Mutational analysis of a nanobody designed against a bacterial PIN domain-containing protein

Target, a bacterial PIN domain-containing protein: MPLYVLDTDHLSLLQRGNETIGTHLITVSPREIAITVVSLEEQLRGWLAVINKATTSEQRIKAYYRLKEITQGFSELNILDYNQQADKLFEQFRKEKIRIGTQDLRIACIVLAHNGVLLTRNLRDFSQVLGLQTQDWSV

Starting nanobody, numbered sequentially along the chain: QVQLQESGGGLVQAGGSLRLSCKASGIDVRKYAMTWYRQAPGKERELVALIFPFDVAHTVDSVKGRFTISRDNVQNTVYLEMNNLKPEDTAVYYCNAVSQRRGIDYWGQGTQVTVSS

This is the structural model for those sequences.
């Protein structure tokens, strides 16, 4: 069974209740769904920024609650490692003239290293990554 | 020692309502992908509804608008609210919890739902 790996954008859409992604999600087992450690990093960075910008008691309380929720909500999910194979692929692709952001390339390399299918809205950019299978579950 | 215990099934007339409960012990339902499946006689088990962490909930098209999955973190229980029941909803309903990190599933024993015309 293929492993379906949400990019950061798909993860955010799912967390906000995107119905189209949800419709696709129920066609597979939850066992087949993963995210990468890079997407976790990006979500944590976002919430740290929200905490730093909070100026009211309400904003601070909510921001810390969301940070705690992220750590609890991901504890039993499949978070794919940035392993040695992913790093090797990243260094190889970085020497090529691929026009994709550094973090997106790390995500792609993790997905390749785990033989997954990347779920993304950015099919054009990721088509530059040879061997990467992609789908867009937002449609 | 993980246990999932379904309850709330029974016999109901078409158009009626039931609420199924899945009481968990040995796991924290907040952290798991929790799923309701059903299996009608002579058919394969099929997914009905799921709820991920952060209360991200979805149902299949055949029950959309009629069934709602929810979670009570204090009671460590997952619910399936079933409204406007139809005879084709007749099945054994199973609760499932998935740990993707550990690659294991937990299943309840099932609860029978029978919808009479």
């Amino acid at each position: 069974m293929p492993l379906y790996v949400l990019d950061t954008d798909h993860l955010s859409l799912l967390q906000r209740g995107n119905e189209t992604i949800g419709t696709h999600l129920i066609t597979v087992s939850p066992r087949e769904i993963a995210i990468t450690v890079v997407s976790l990093e990006e979500q944590l960075r976002g919430w740290l920024a929200v905490i730093n910008k909070a100026t009211t008691s309400e904003q601070r309380i909510k921001a810390y609650y969301r940070l705690k929720e992220i750590t609890q909500g991901f504890s039993e999910l499949n978070i794919l490692d940035y392993n040695q194979q992913a790093d090797k692929l990243f260094e190889q692709f970085r020497k090529e003239k691929i026009r994709i952001g550094t973090q997106d390339l790390r995500i792609a390399c993790i997905v390749l290293a785990h033989n997954g299918v990347l779920l993304t809205r950015n099919l054009r950019d990721f088509s530059q990554v040879l061997g990467l299978q992609t789908q867009d579950w937002s449609v | 020692q993980v246990q999932l215990q379904e309850s709330g099934g029974g016999l109901v007339q078409a158009g009626g309502s039931l609420r199924l409960s899945c009481k968990a012990s040995g796991i924290d339902v907040r952290k798991y992908a929790m799923t309701w499946y059903r299996q009608a006689p002579g058919k394969e088990r099929e997914l009905v509804a799921l709820i991920f962490p952060f209360d991200v909930a979805h149902t299949v098209d055949s029950v959309k608008g009629r069934f709602t999955i929810s979670r009570d973190n204090v009671q460590n229980t997952v619910y399936l609210e079933m409204n406007n029941l139809k005879p084709e909803d007749t099945a054994v309903y199973y609760c499932n919890a998935v740990s993707q990190r550990r690659g294991i599933d937990y299943w309840g024993q099932g609860t029978q739902v029978t919808v009479s015309s």

All structures and binding effects described here are computed predictions, not laboratory measurements.

(1) The first mutant applies F54V/R102Y/G103A to the starting template. Binder F54 in CDR2 rests against target Q15, G73 and F74, while R102 and G103 in CDR3 graze target E76 and R31, respectively. As modelled, the combination is a loss for binding and is set aside. V54 keeps hydrophobic contacts, Y102 finds no stable partner, A103 stays peripheral, and binder S99 loses its hydrogen bond to target E76. Removing the aromatic ring may contribute, but its effect is not isolated.

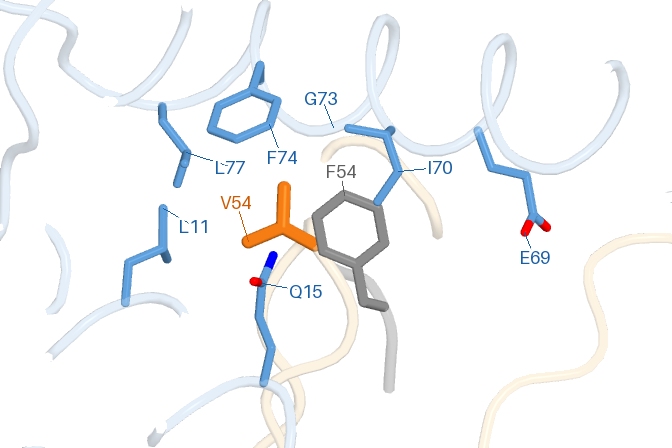
F54V near target Q15, G73, F74 and L77, with the old side chain gray, the new one orange and target residues blue. Each close-up shows one of several predicted models, with close polar atoms joined by dashes; the text goes by what most predictions agree on, which may be fewer bonds.

(2) Q100K replaces a CDR3 glutamine that hydrogen-bonds to the target backbone at P30, I33 and E76 and contacts R31, L77 and N78. The predicted hold on the target is far looser, so Q100 stays. The mutant cannot be placed reliably, leaving its contacts unknown. A positive charge beside target R31 is a plausible cause.

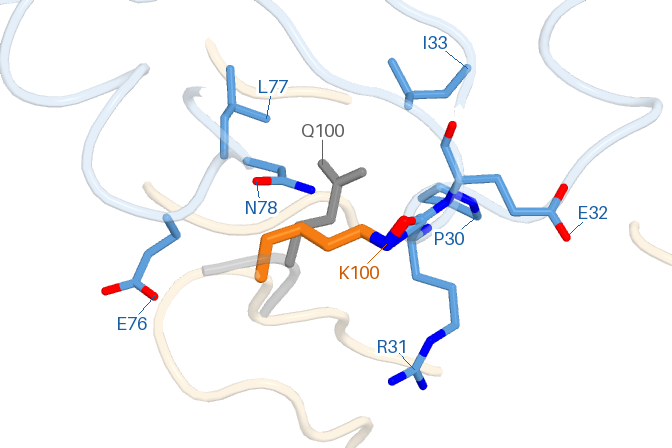
Q100K with target P30, R31, I33 and E76.

(3) Y32R/R101Y/R102K alters three binder residues around target E76. Y32 leans on it, R102 brushes it, and R101 forms a salt bridge and a backbone hydrogen bond with it. This combination tends to worsen predicted binding and is not retained. R32 gains a salt bridge to E76, but Y101 hardly reaches the target and K102 makes no lasting contact. The new charge pair probably cannot replace the bonds of R101.

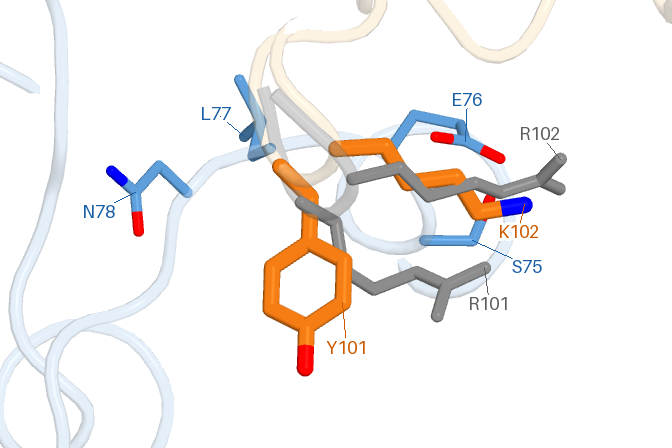
R101Y/R102K with target S75, E76, L77 and N78.

(4) K31Q/V56L/G103Y spans all three CDRs. Binder K31 contacts target E76, V56 contacts target L14 and Q15, and G103 skims target R31. The variant is dropped, as it is predicted to bind far worse. Q31 adds a hydrogen bond to target S75, L56 loses Q15, and Y103 remains marginal. These modest shifts do not explain so large a loss.

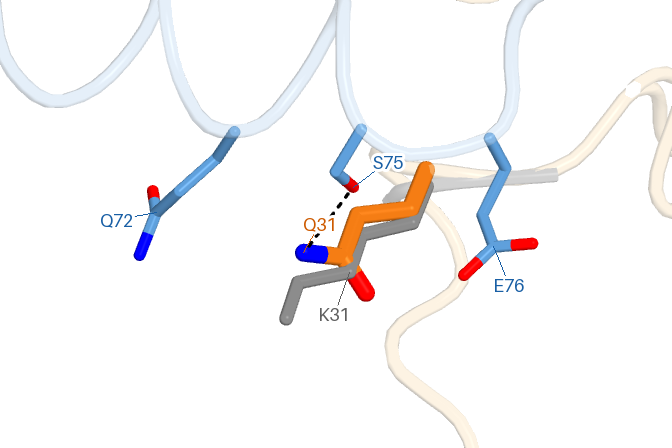
K31Q with target Q72, S75 and E76.

(5) H58L changes a CDR2 residue lying against G22 in a target helix. By the model's account, it is a non-event for binding, and the template keeps H58. L58 also reaches target L25 and I26. Leucine suits these nonpolar neighbours, but the wider contact brings no evident benefit here.

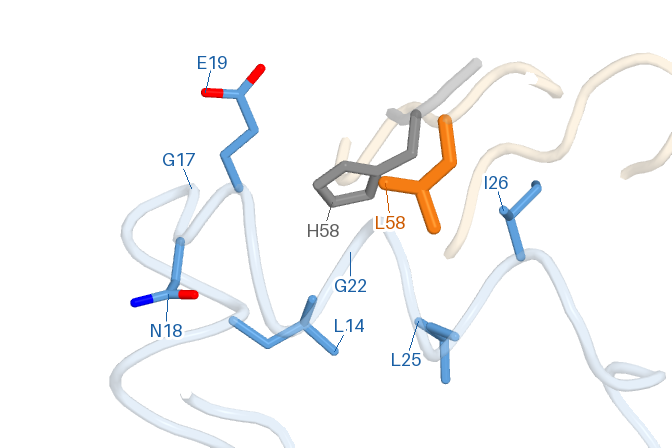
H58L with target G22, L25 and I26.

(6) D105E lengthens a CDR3 acid that forms a salt bridge with target R31. The computed hold is neither tighter nor looser, and the template is unchanged. E105 preserves the bridge, which may explain the tolerance, although binder K64 loses its own bridge to target E19.

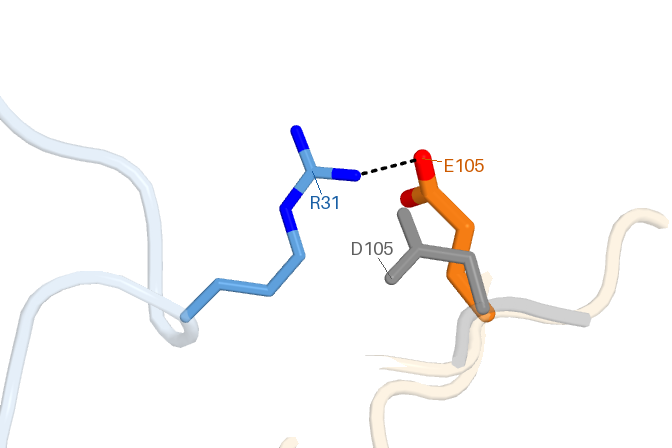
D105E with target R31.

(7) P53I/F54Y/Q100S alters CDR2 and CDR3. Binder P53 touches target G73 and L77, F54 touches target Q15, G73 and F74, and Q100 bonds to the target backbone. Together the mutations tend to leave predicted binding alone, and none is adopted. I53 keeps L77, Y54 exchanges F74 for target L14, and S100 makes only glancing contacts. The glutamine's network therefore seems dispensable, unless the other mutations compensate.

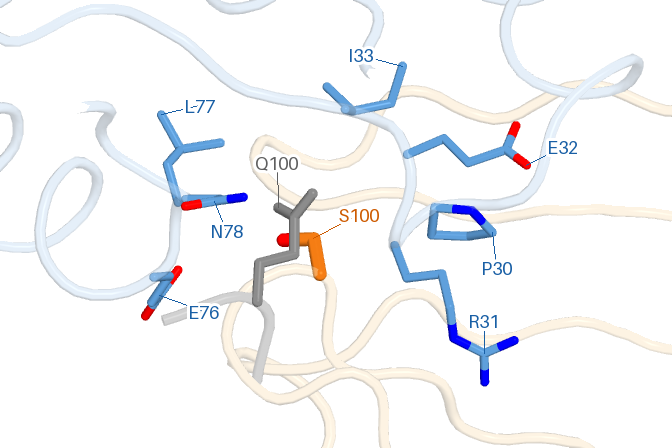
Q100S with target P30, I33, E76 and N78.

(8) K31S/F52Y/Q100T replaces binder K31, beside target E76; F52, on target L25 and P30; and Q100, which bridges target P30 and E76. The variant is predicted to bind better and becomes the template. S31 hydrogen-bonds to target Q72 and S75, Y52 extends to target I33, and T100 bonds to the target backbone at E76 and N78. Short hydroxyl side chains plausibly fit closely against this loop, though no single mutation can be credited.

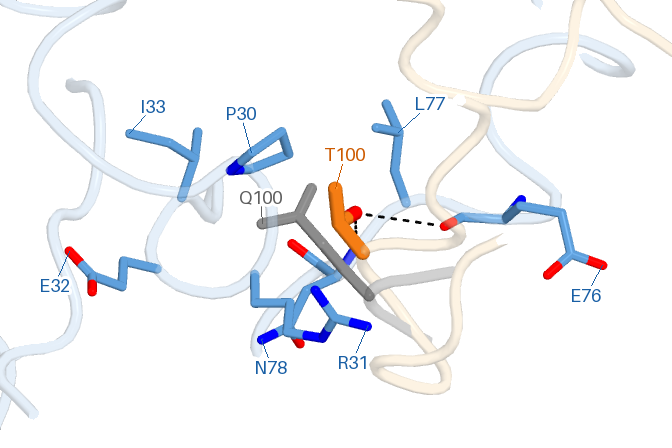
Q100T with target P30, E76 and N78.

(9) D105E is applied to the new template, where binder D105 still pairs with target R31. As modelled, it is now a gain for binding and is carried forward. E105 makes the same salt bridge, while binder S31 loses its bond to target Q72. The contacts do not explain the gain, but the extra reach may suit the altered CDR3.

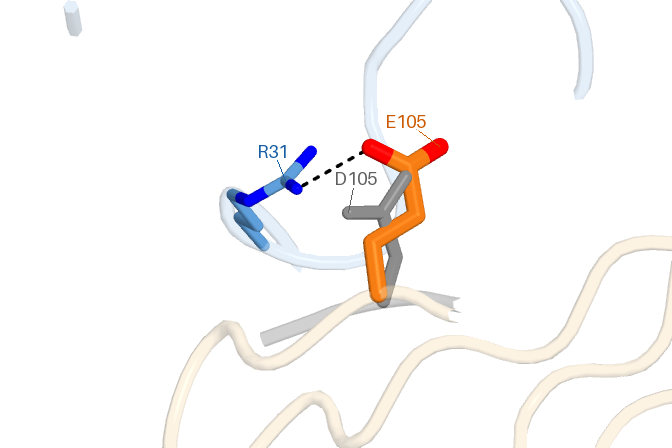
D105E beside target R31.

(10) S31R replaces the CDR1 serine that touches target G73 and E76 and hydrogen-bonds to S75. The expected hold is much looser, so serine remains. The new arginine contacts only E76, and binder Y52 and F54 lose some hydrophobic contacts. A long side chain here may disturb the seating of CDR2.

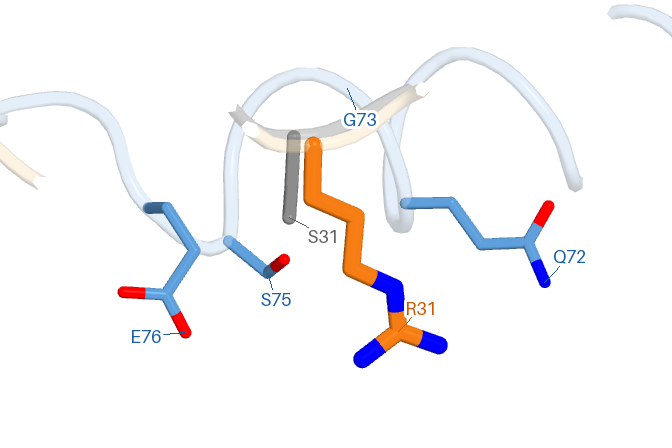
S31R with target Q72, G73, S75 and E76.

(11) S31I puts a branched, nonpolar residue at the same site beside target G73, S75 and E76. It tends to worsen predicted binding greatly and is discarded. I31 touches target Q72 and E76 without bonding to S75, and binder Y52 and F54 again lose target I33 and L11, respectively. The parallel with arginine points to bulk more than charge.

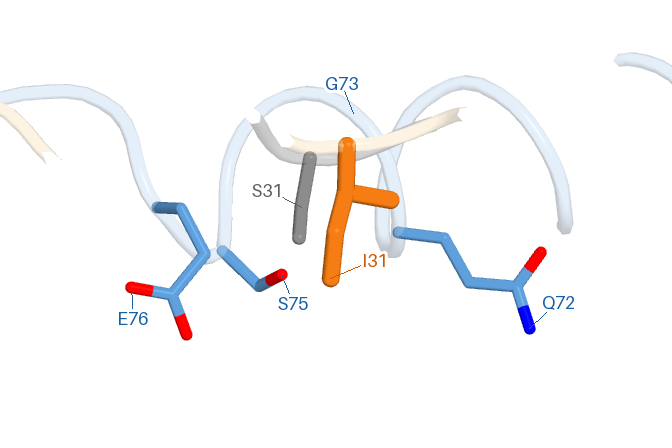
S31I with target Q72, G73, S75 and E76.

(12) S99H replaces a CDR3 serine that hydrogen-bonds to both the backbone and side chain of target E76. The variant is dropped, with far weaker binding predicted. H99 has no persistent target contact, and binder R30 parts from target Q72. The ring probably cannot reproduce the bonding geometry of the small hydroxyl.

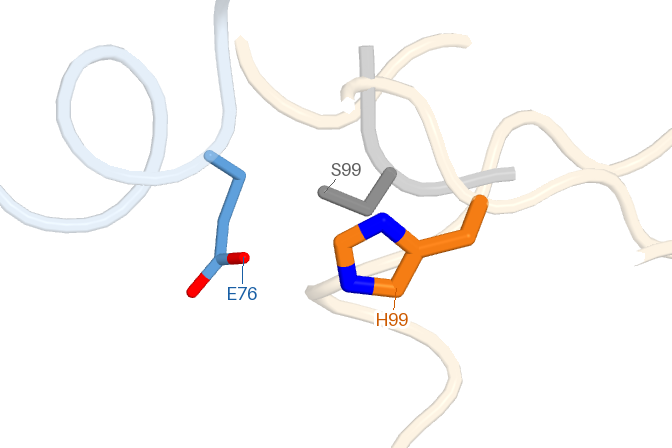
S99H with target E76.

(13) H58L is applied to the current template, in which binder H58 meets target E19, G22, T23 and I26. In the model's view, it is a gain for binding, and it joins the template. L58 settles on target G22, L25 and I26, while binder L50 shifts from target I26 to P30. Better hydrophobic matching is a likely reason, but the same leucine contacts bring no gain in mutant 5, so the background appears to matter.

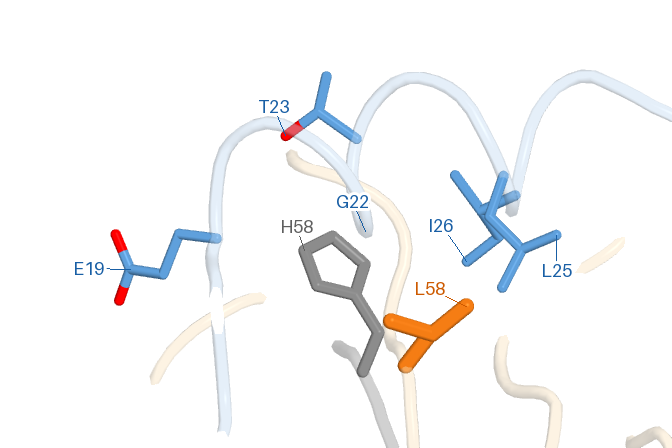
H58L with target E19, G22, T23, L25 and I26.

(14) R30N/S31K/Y52W changes CDR1 and CDR2. Binder R30 forms a salt bridge with target E69 and a hydrogen bond with Q72, S31 adjoins target G73 and E76, and Y52 covers target L25, P30 and I33. The predicted hold is far looser, and the template stands. N30 and K31 scarcely touch the target, whereas W52 keeps its partners and adds target L77. Disengagement of CDR1 would fit the other bulky substitutions at position 31, although tryptophan may also contribute.

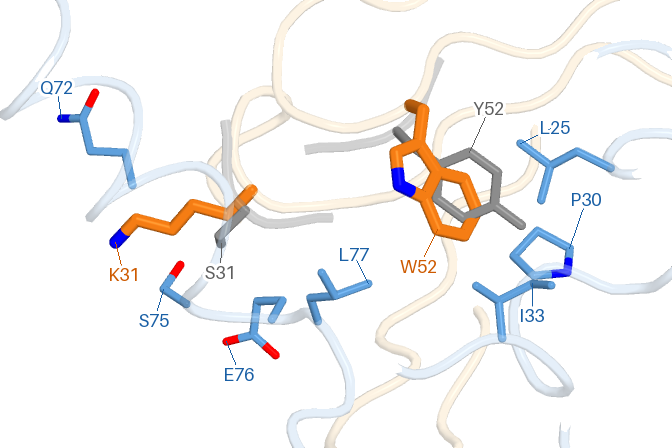
Y52W/S31K with target L25, P30, I33, Q72 and E76.

(15) V98I enlarges a CDR3 residue resting on target P30. It tends to leave computed binding alone, so the template keeps valine. I98 likewise contacts only P30, suggesting that the extra carbon is accommodated but adds little.

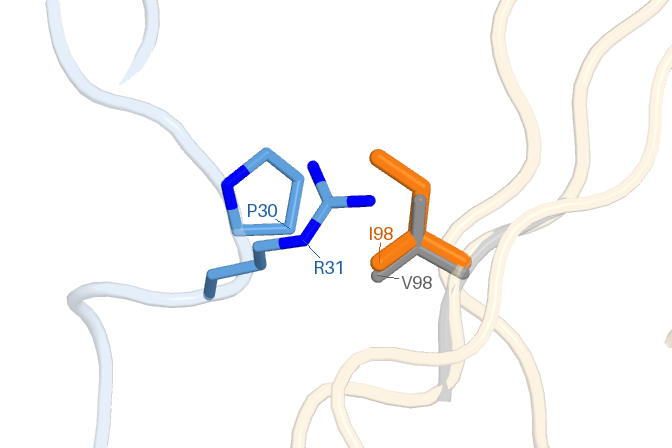
V98I with target P30 and R31.

(16) A33V/D55R/V98I enlarges binder A33 and V98, both on target P30, and reverses the charge of D55 in CDR2, which pairs with target R66. The variant is kept, as it is predicted to bind better. V33 and I98 stay on P30. R55 lies against R66 despite their like charges and forms a salt bridge with target E69, which binder R30 relinquishes. Binder F54 also gains target F74. Since V98I alone is neutral, the gain probably involves the new charge pair, fuller packing around P30, or both.

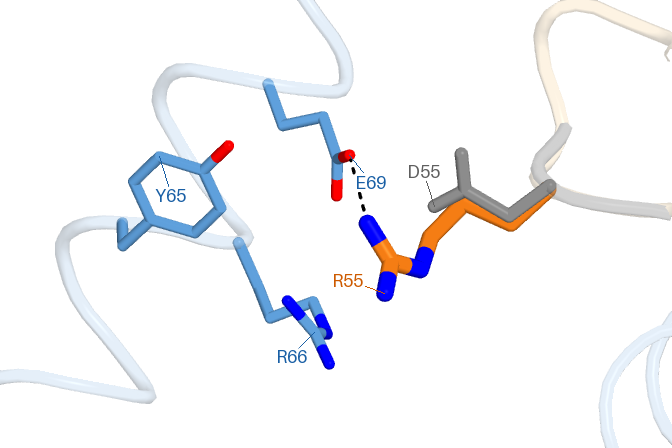
D55R with target Y65, R66 and E69.

The best design is mutant 16, which carries K31S/A33V/F52Y/D55R/H58L/V98I/Q100T/D105E and is predicted to bind far better than the starting nanobody, with a confidently modelled interface.

Final sequence: QVQLQESGGGLVQAGGSLRLSCKASGIDVRSYVMTWYRQAPGKERELVALIYPFRVALTVDSVKGRFTISRDNVQNTVYLEMNNLKPEDTAVYYCNAISTRRGIEYWGQGTQVTVSS

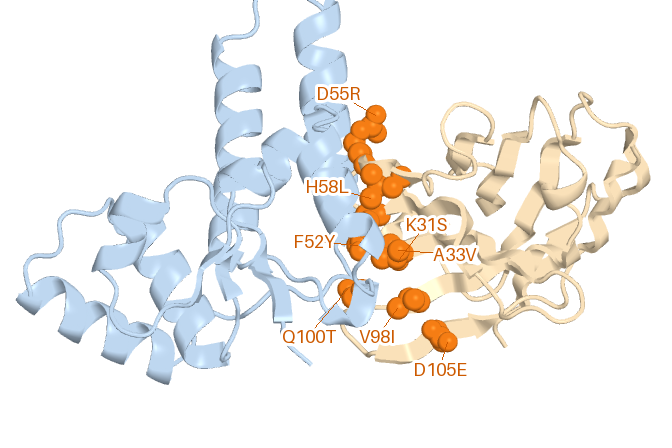
The final complex, with the target pale blue, the binder pale orange and side chains that differ from the start as orange spheres.

The predictions favor a binder that grips the target loop from S75 to N78 with small hydroxyl residues at positions 31, 99 and 100, together with R101, which bonds to the backbone and pairs with target E76. They also favor hydrophobic cover: binder L47, L58 and V60 on the helix bearing target I26; V33, Y52 and valine or isoleucine at 98 around target P30; and F54 against target L11, F74 and L77. Complementary charges complete the interface, with binder E105 facing target R31, binder K64 facing target E19, and a binder arginine at 55 or 30 facing target E69.

The predictions disfavor bulk at binder position 31, histidine at 99 and lysine at 100. Replacing R30 or R101, or shrinking F54, also looks unfavorable, though only combined mutations support this. Neutral substitutions can merit a second test, since H58L and D105E improve predicted binding only after other positions have changed.